# Antibody side-chain swaps against a TfoX C-terminal domain-containing protein

Target, a TfoX C-terminal domain-containing protein from Gammaproteobacteria: MHPSQSELLQLKNLGLASVNILHSVGIRSRDDLHRVGPVEAFISIRSRGINASRVLLYALQGALLDVHWNDLDPDLKARLASEADRQLSASRAR

Starting antibody Fv: VH: QVQLVESGGGVVQPGGSLRLSCAASGFTFSGYGMHWVRQVPGKGLEWVAIIRPSGAYQYYADSVQGRFTISRDNSKKTLFLRMNSLRAEDTAVYYCAKDSIRRYAFDYWGQGTLVTVSS VL: DIQMTQSPSTLSASVGDRVTITCRASQGIYKVLAWYQQKPGKAPKLLIYKASNLQSGVPSRFSGSGSGTEFTLTITSLQPEDFATYYCQQNVLYATFGQGTKVEIK

Backbone model:
Amino acid sequence: MHPSQSELLQLKNLGLASVNILHSVGIRSRDDLHRVGPVEAFISIRSRGINASRVLLYALQGALLDVHWNDLDPDLKARLASEADRQLSASRAR
Amino acid sequence: QVQLVESGGGVVQPGGSLRLSCAASGFTFSGYGMHWVRQVPGKGLEWVAIIRPSGAYQYYADSVQGRFTISRDNSKKTLFLRMNSLRAEDTAVYYCAKDSIRRYAFDYWGQGTLVTVSS
Amino acid sequence: DIQMTQSPSTLSASVGDRVTITCRASQGIYKVLAWYQQKPGKAPKLLIYKASNLQSGVPSRFSGSGSGTEFTLTITSLQPEDFATYYCQQNVLYATFGQGTKVEIK
């Protein structure tokens, strides 16, 4: 499937660049993103050497909730960031 | 028909260990996240842990972090909870529950297995 | 953690009554709220998902509403089989449950 025709483009916060990145880690549908989860998707992207910022992490969560990433509750952003850091630290220790 | 059956509960002393199992049938087990939820007799529900469909990612409630390990064997359609360093407050009925991908809810539950931690 | 507070803790009602249970979240959870029914000695049963959607097989007398921090479960004509304990649950990142509301016969 060409990324420009992806259903992921219908989700808030996701543009062609983000969709291309998601496809590169095997996330091709809204159900895939729900099944994988936002933290796990972000970790997979970072593990491929893609220098994604925390804005992408928030964008993924917002896409799942149908909320603009900048409108996410600050406490939720903090929890997402903390969990991503924990998972990245666990990955390096292996 | 979705079916979840927990087993492995019992009486254990504080500091002890126990492993719970949940046998799943009637759905594509590997396609769904799975949860453990516990309930102290006469009290409310407390979420314990989730494992994602692949088994690669797990998350825990703060009350059990570092002591409990959730795992799954997708080929045997079985969910596990290994509980170490058990405390009196871990006494509860333990349910396994199936995640519903886009509904953000647990659509099927087992009947539970009782864990009693007492000296 | 997101704390979920239900009210009332116990509710006495008669068959045929309209029953409303409230659930309040400590921070915004959008519409990511579920309602469960639990009878003694049994596992919880999903009633409502994403605040207002009726789970398959659940009678239409059950309904849910709300978004953000305040949510309600309504039973429009209470039946004998509806005497049970009801729990709300948020699941934005991790699940947390309300403390429960016991609906008893008056």

The site was mostly helical. At the start, the heavy-chain loops met target residues including D31, H34, R35 and E40, while the light-chain loops covered the target's hydrophobic L65, V67 and L76 and charged D73 and R79.

All structures and binding outcomes here were computed, not measured. Numbering is sequential along each chain, and each design was compared with the parent, the best design up to that point.

## Design 1: heavy-chain Y57F and Y104F

Heavy-chain Y57F and Y104F were predicted to improve binding and were carried forward. Each swap removed a hydroxyl. Heavy-chain F57 stayed against target E40 and traded target Q87 for I43. Heavy-chain F104 lost the hydrogen bond to target H34 but still touched it and reached target L64 and L65. These nonpolar neighbors probably suited phenylalanine, though the swaps' effects were not separated here.

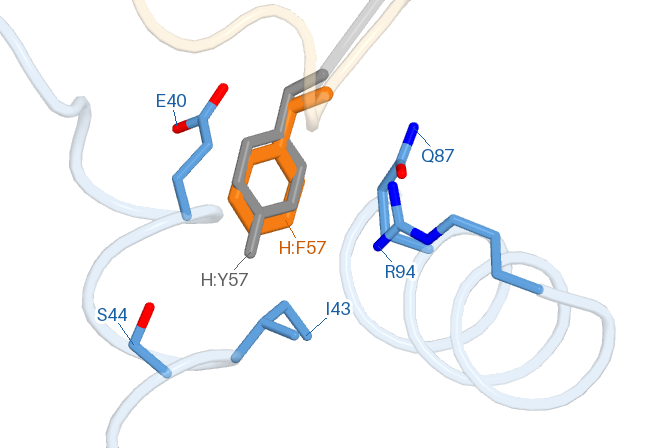
Heavy-chain Y57F near target E40, I43 and Q87, with the old side chain gray, the new one orange and target residues blue. These views use one predicted model apiece and draw its polar contacts as dashes; the discussion ignores those that don't recur across predictions.

## Design 2: heavy-chain R52I and R102L

Heavy-chain R52I with R102L was computed to be strongly unfavorable. In the parent, these arginines formed salt bridges with target E40 and D31, respectively. Hydrophobic replacements cannot pair with acids, a plausible cause, but the variant could not be placed reliably on the target.

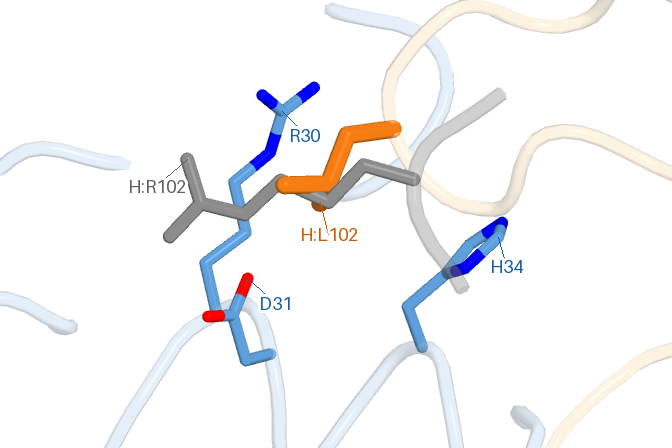
Heavy-chain R102L beside target R30, D31 and H34.

## Design 3: heavy-chain R52H, light-chain Y94H

Heavy-chain R52H and light-chain Y94H were predicted to impair binding severely. The resulting complex was uncertain. Light-chain Y94 had only grazed target R79 and E83, so suspicion fell on the heavy-chain swap: histidine, shorter and mostly neutral, is a poor substitute for arginine opposite target E40.

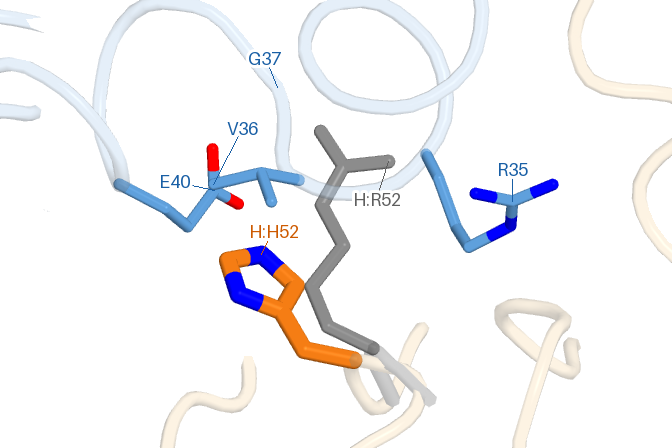
Heavy-chain R52H laid onto the parent's pose, near target V36 and E40.

## Design 4: heavy-chain G31H, Y59H and R102Y, light-chain Y94W

Combining heavy-chain G31H, Y59H and R102Y with light-chain Y94W was computed to be unfavorable. Heavy-chain H31 touched target R35 without glycine's backbone hydrogen bond, and heavy-chain H59 hydrogen-bonded to target E83 instead of E40. Heavy-chain Y102 replaced the salt bridge to target D31 with a hydrogen bond. These polar changes may have outweighed the closer packing of light-chain W94 against target E83.

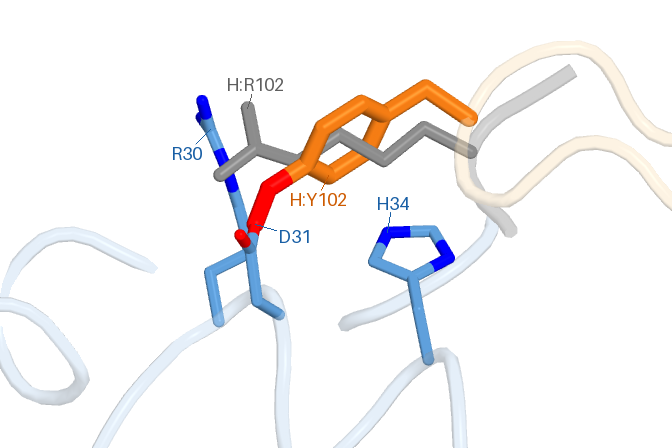
Heavy-chain R102Y beside target R30, D31 and H34.

## Design 5: heavy-chain G31Q, Y59R and I101W, light-chain L93Y

Heavy-chain G31Q, Y59R and I101W plus light-chain L93Y were predicted to impair binding. Heavy-chain Q31 lost the backbone bond to target R35. Heavy-chain R59 left target E40 for a salt bridge with E83, where nearby target R86 may have repelled it. Heavy-chain W101 kept isoleucine's partners, while light-chain Y93 added contact with target L76 and L80, so a useful swap could have been masked.

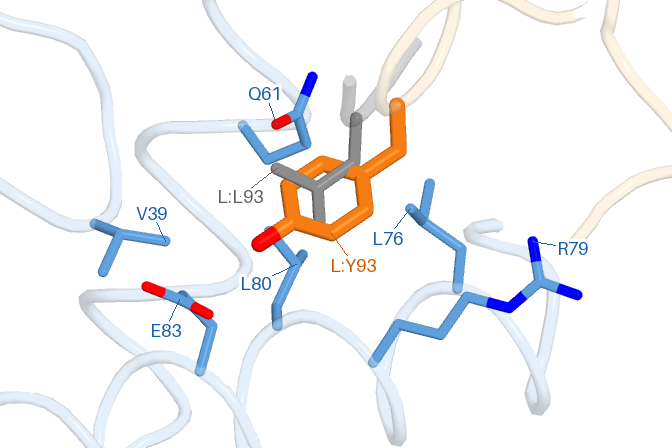
Light-chain L93Y among target L76, R79 and L80.

## Design 6: heavy-chain F57S, Y59H and I101K, light-chain Y30R

Together, heavy-chain F57S, Y59H and I101K and light-chain Y30R were computed to be highly unfavorable. No dependable arrangement emerged. The old side chains had covered target residues including H34, E40, I43 and L65, and more polar replacements probably sacrificed that packing.

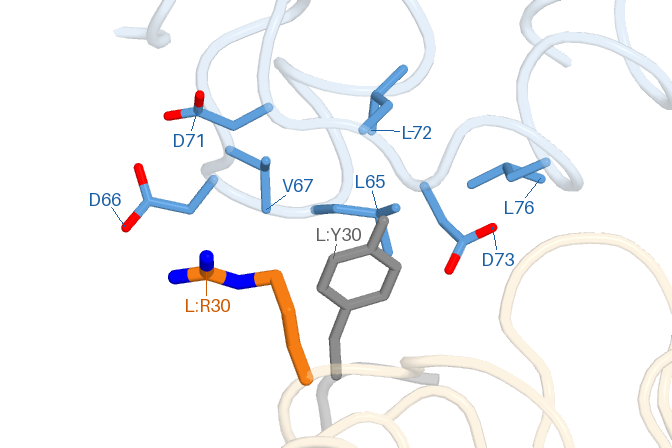
Light-chain Y30R near target L65, V67 and D73.

## Design 7: heavy-chain G31D and F57Y

Heavy-chain G31D and F57Y left predicted binding about the same, and the parent stayed. Heavy-chain D31 lost the backbone bond and only brushed target R35, despite their opposite charges. Heavy-chain Y57 met target E40 and I43 as phenylalanine had, suggesting that its hydroxyl mattered little.

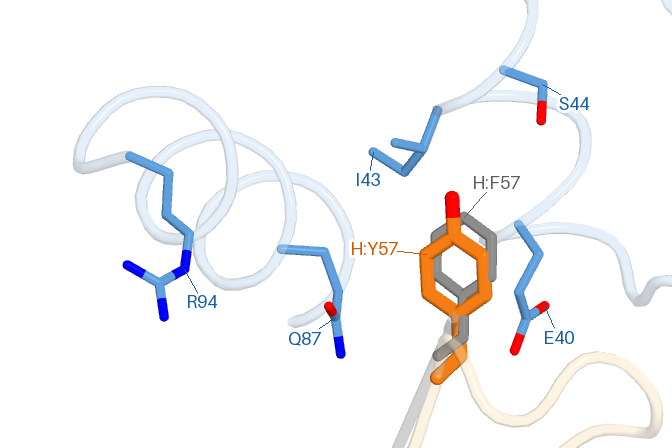
Heavy-chain F57Y beside target E40 and I43.

## Design 8: light-chain V92D

Light-chain V92D was predicted to impair binding. The aspartate stayed against target L76 and gained a salt bridge with target R79. Elsewhere some contacts formed, but heavy-chain F57 left target I43 and light-chain Y30 lost its bond to the target D73 backbone. Burying a charge beside leucine may have cost more than the salt bridge returned.

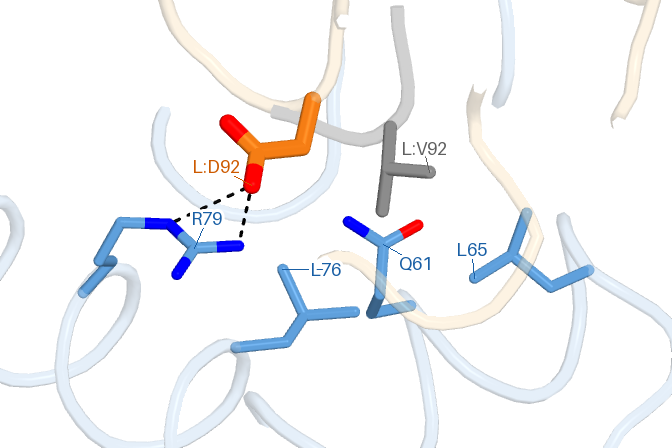
Light-chain V92D near target L65, L76 and R79.

## Design 9: heavy-chain F57T, light-chain Q27A, G28N and Y30I

Heavy-chain F57T with light-chain Q27A, G28N and Y30I was computed to be roughly neutral and was not kept. Heavy-chain T57 lost target I43, and light-chain I30 retained only target L65. Light-chain A27 remained peripheral, while light-chain N28 gained packing and a backbone hydrogen bond with target D73. Gains and losses may have canceled.

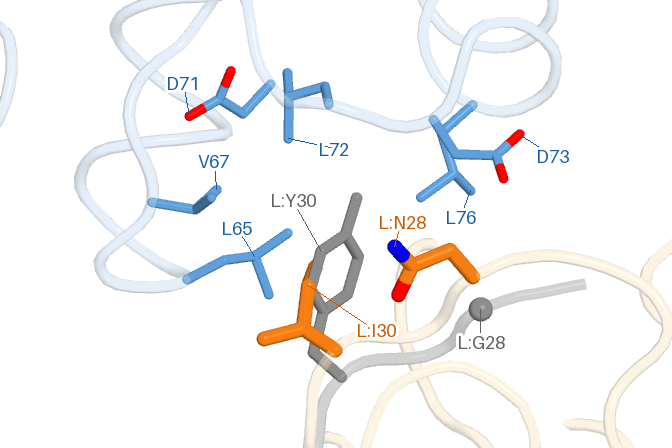
Light-chain Y30I and G28N near target L65, V67 and D73.

## Design 10: heavy-chain P53F

Heavy-chain P53F was computed to be favorable, giving a new parent. Proline had touched target R35, whereas phenylalanine reached target V36 as well. The larger ring probably helped by covering more nonpolar surface while preserving the existing contact.

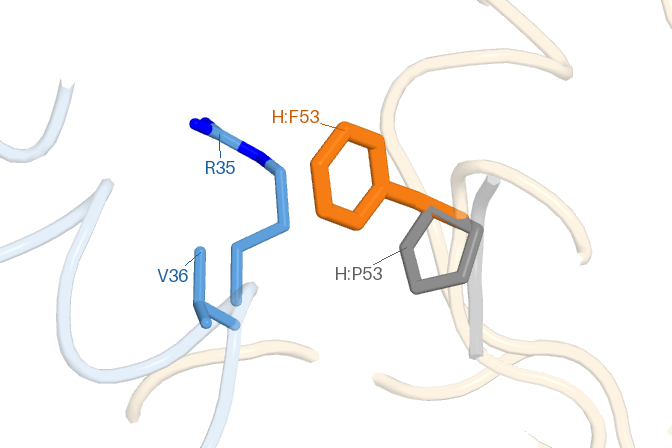
Heavy-chain P53F beside target R35 and V36.

## Design 11: heavy-chain R52L, light-chain L93I

Heavy-chain R52L and light-chain L93I were predicted to impair binding greatly. Heavy-chain L52 lost the salt bridge and scarcely reached target E40. Light-chain I93 added target L76 and L80 to its R79 contact, making the loss of arginine the likelier cause.

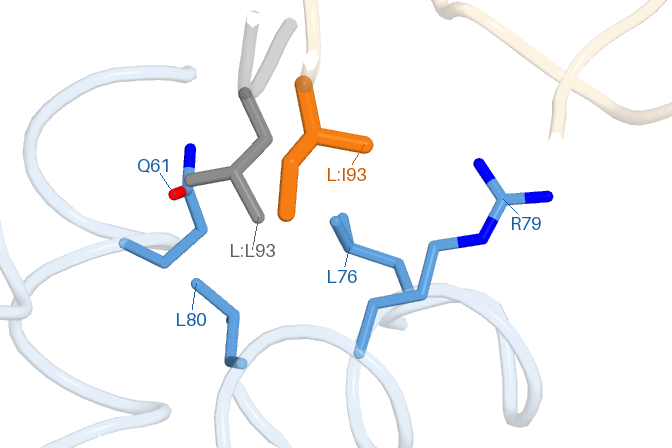
Light-chain L93I among target L76, R79 and L80.

## Design 12: heavy-chain A56I

Heavy-chain A56I made little difference to computed binding and was dropped. Alanine had no consistent target contact, and isoleucine merely skimmed the target's terminal R94. This position seemed too peripheral for the added bulk to matter.

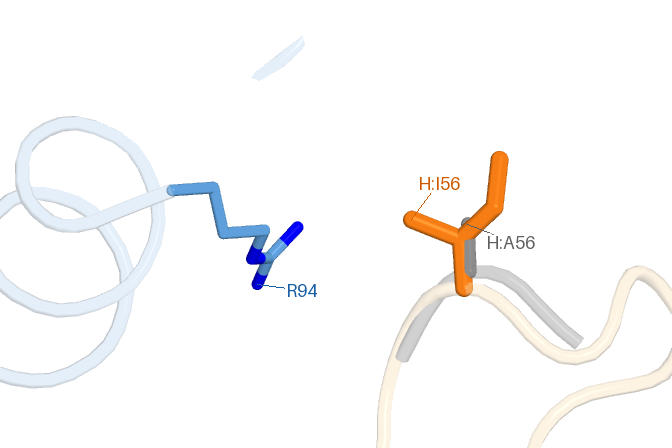
Heavy-chain A56I near target R94.

## Design 13: light-chain Q27F and L93F

Light-chain Q27F and L93F were predicted to improve binding, and both entered the parent. Where glutamine had grazed target D75, light-chain F27 lay against target D73 and L76. Light-chain F93 extended from target R79 to L76, L80 and E83. Broad rings plausibly covered this surface better, though neither swap was tested alone.

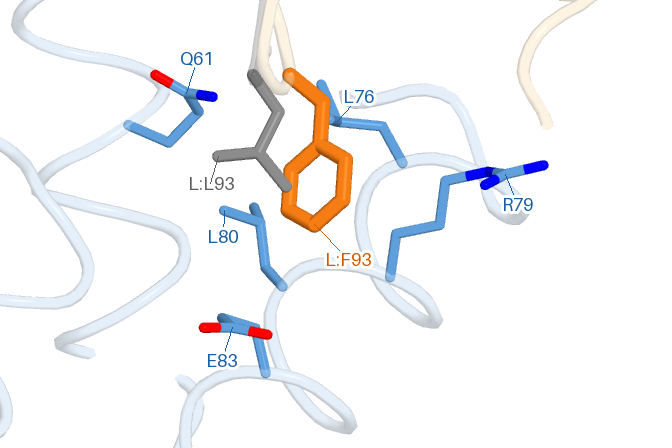
Light-chain L93F among target L76, R79, L80 and E83.

## Design 14: heavy-chain R52K

Heavy-chain R52K was computed to be about neutral, so the parent stood. Lysine still rested against target E40, although without arginine's salt bridge. A positive charge near that acid may have been sufficient.

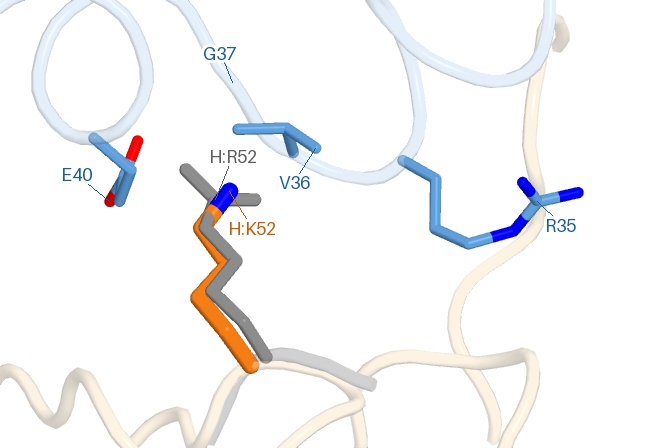
Heavy-chain R52K near target V36 and E40.

## Design 15: heavy-chain S30D, light-chain Y94L

With heavy-chain S30D and light-chain Y94L, predicted binding was essentially unchanged, and the parent was retained. Heavy-chain position 30 had no stable target contact before or after. Light-chain L94 gave up tyrosine's packing against target E83, which therefore appeared dispensable.

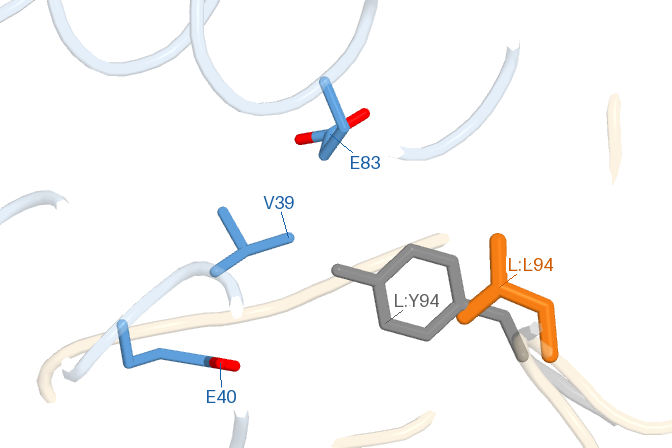
Light-chain Y94L near target V39, E40 and E83.

## Design 16: heavy-chain S30D and R52K, light-chain Y30V and Y94L

Heavy-chain S30D and R52K with light-chain Y30V and Y94L were computed to be favorable, and all were kept. This time heavy-chain K52 formed the salt bridge to target E40, while heavy-chain D30 still lacked a steady partner. Light-chain V30 kept target L65 but lost V67 and the D73 backbone bond, and light-chain L94 only brushed target R79. The contact changes, mostly losses, did not explain the gain.

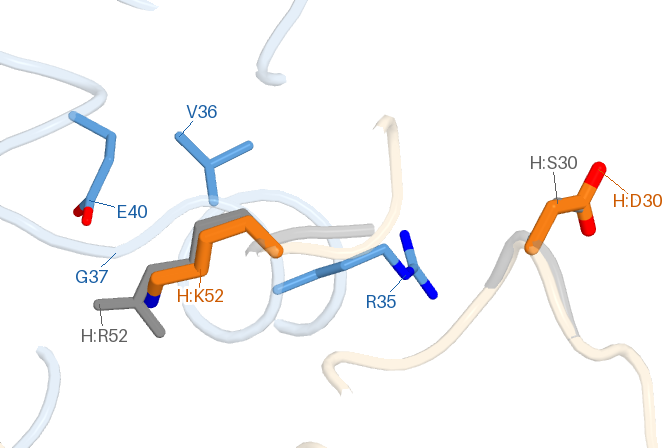
Heavy-chain R52K and S30D with target R35, V36 and E40.

## Design 17: heavy-chain F104W, light-chain G28K, V92N and F93E

Heavy-chain F104W plus light-chain G28K, V92N and F93E was predicted to impair binding sharply. Heavy-chain W104 kept the same partners, but light-chain K28 lost a backbone bond to target D73, and light-chain N92 loosened from target L65 and L76. Light-chain E93 exchanged packing across target R79, L80 and E83 for a salt bridge with R79. As in design 8, pairing with that arginine seemed a poor substitute for a nonpolar side chain.

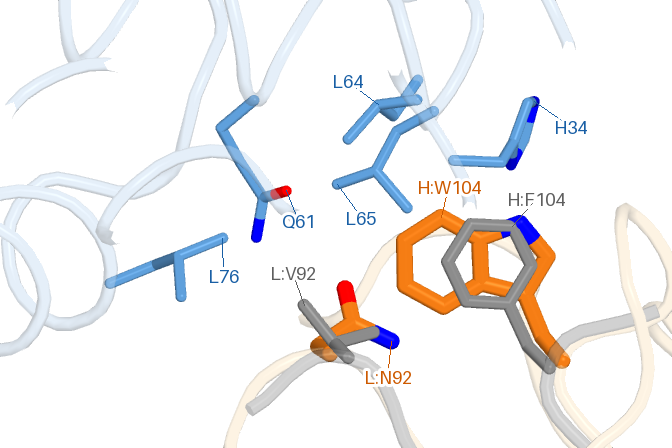
Heavy-chain F104W and light-chain V92N near target H34, L64, L65 and L76.

## The final design and what the target wants

Design 16 was the best overall, with predicted binding far better than at the start. It carried heavy-chain S30D, R52K, P53F, Y57F and Y104F, and light-chain Q27F, Y30V, L93F and Y94L.

Final sequences: VH: QVQLVESGGGVVQPGGSLRLSCAASGFTFDGYGMHWVRQVPGKGLEWVAIIKFSGAFQYYADSVQGRFTISRDNSKKTLFLRMNSLRAEDTAVYYCAKDSIRRFAFDYWGQGTLVTVSS VL: DIQMTQSPSTLSASVGDRVTITCRASFGIVKVLAWYQQKPGKAPKLLIYKASNLQSGVPSRFSGSGSGTEFTLTITSLQPEDFATYYCQQNVFLATFGQGTKVEIK

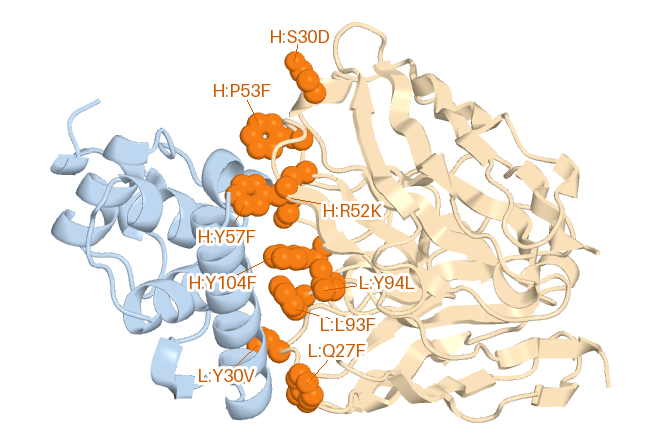
The final complex, with the target pale blue, the binder pale orange and side chains that differ from the start as orange spheres.

The predictions favored arginine or lysine at heavy-chain 52, opposite target E40. Every design with another residue there fared far worse, although each carried a second swap. They also favored keeping heavy-chain G31, Y59, I101 and R102 against target R35, E40, H34 and D31, respectively, though these were only changed in groups.

Around those contacts, the favored designs offered nonpolar packing. Phenylalanine at heavy-chain 53 had the cleanest evidence. Phenylalanines at heavy-chain 57 and 104 and at light-chain 27 and 93 came in favorable pairs, and valines at light-chain 30 and 92 covered target leucines. Heavy-chain 30 and 56 and light-chain 94 appeared more tolerant.

The predictions argued against removing the positive charge facing target E40, making several packing residues polar at once, or placing acids at light-chain 92 or 93, even when they paired with target R79.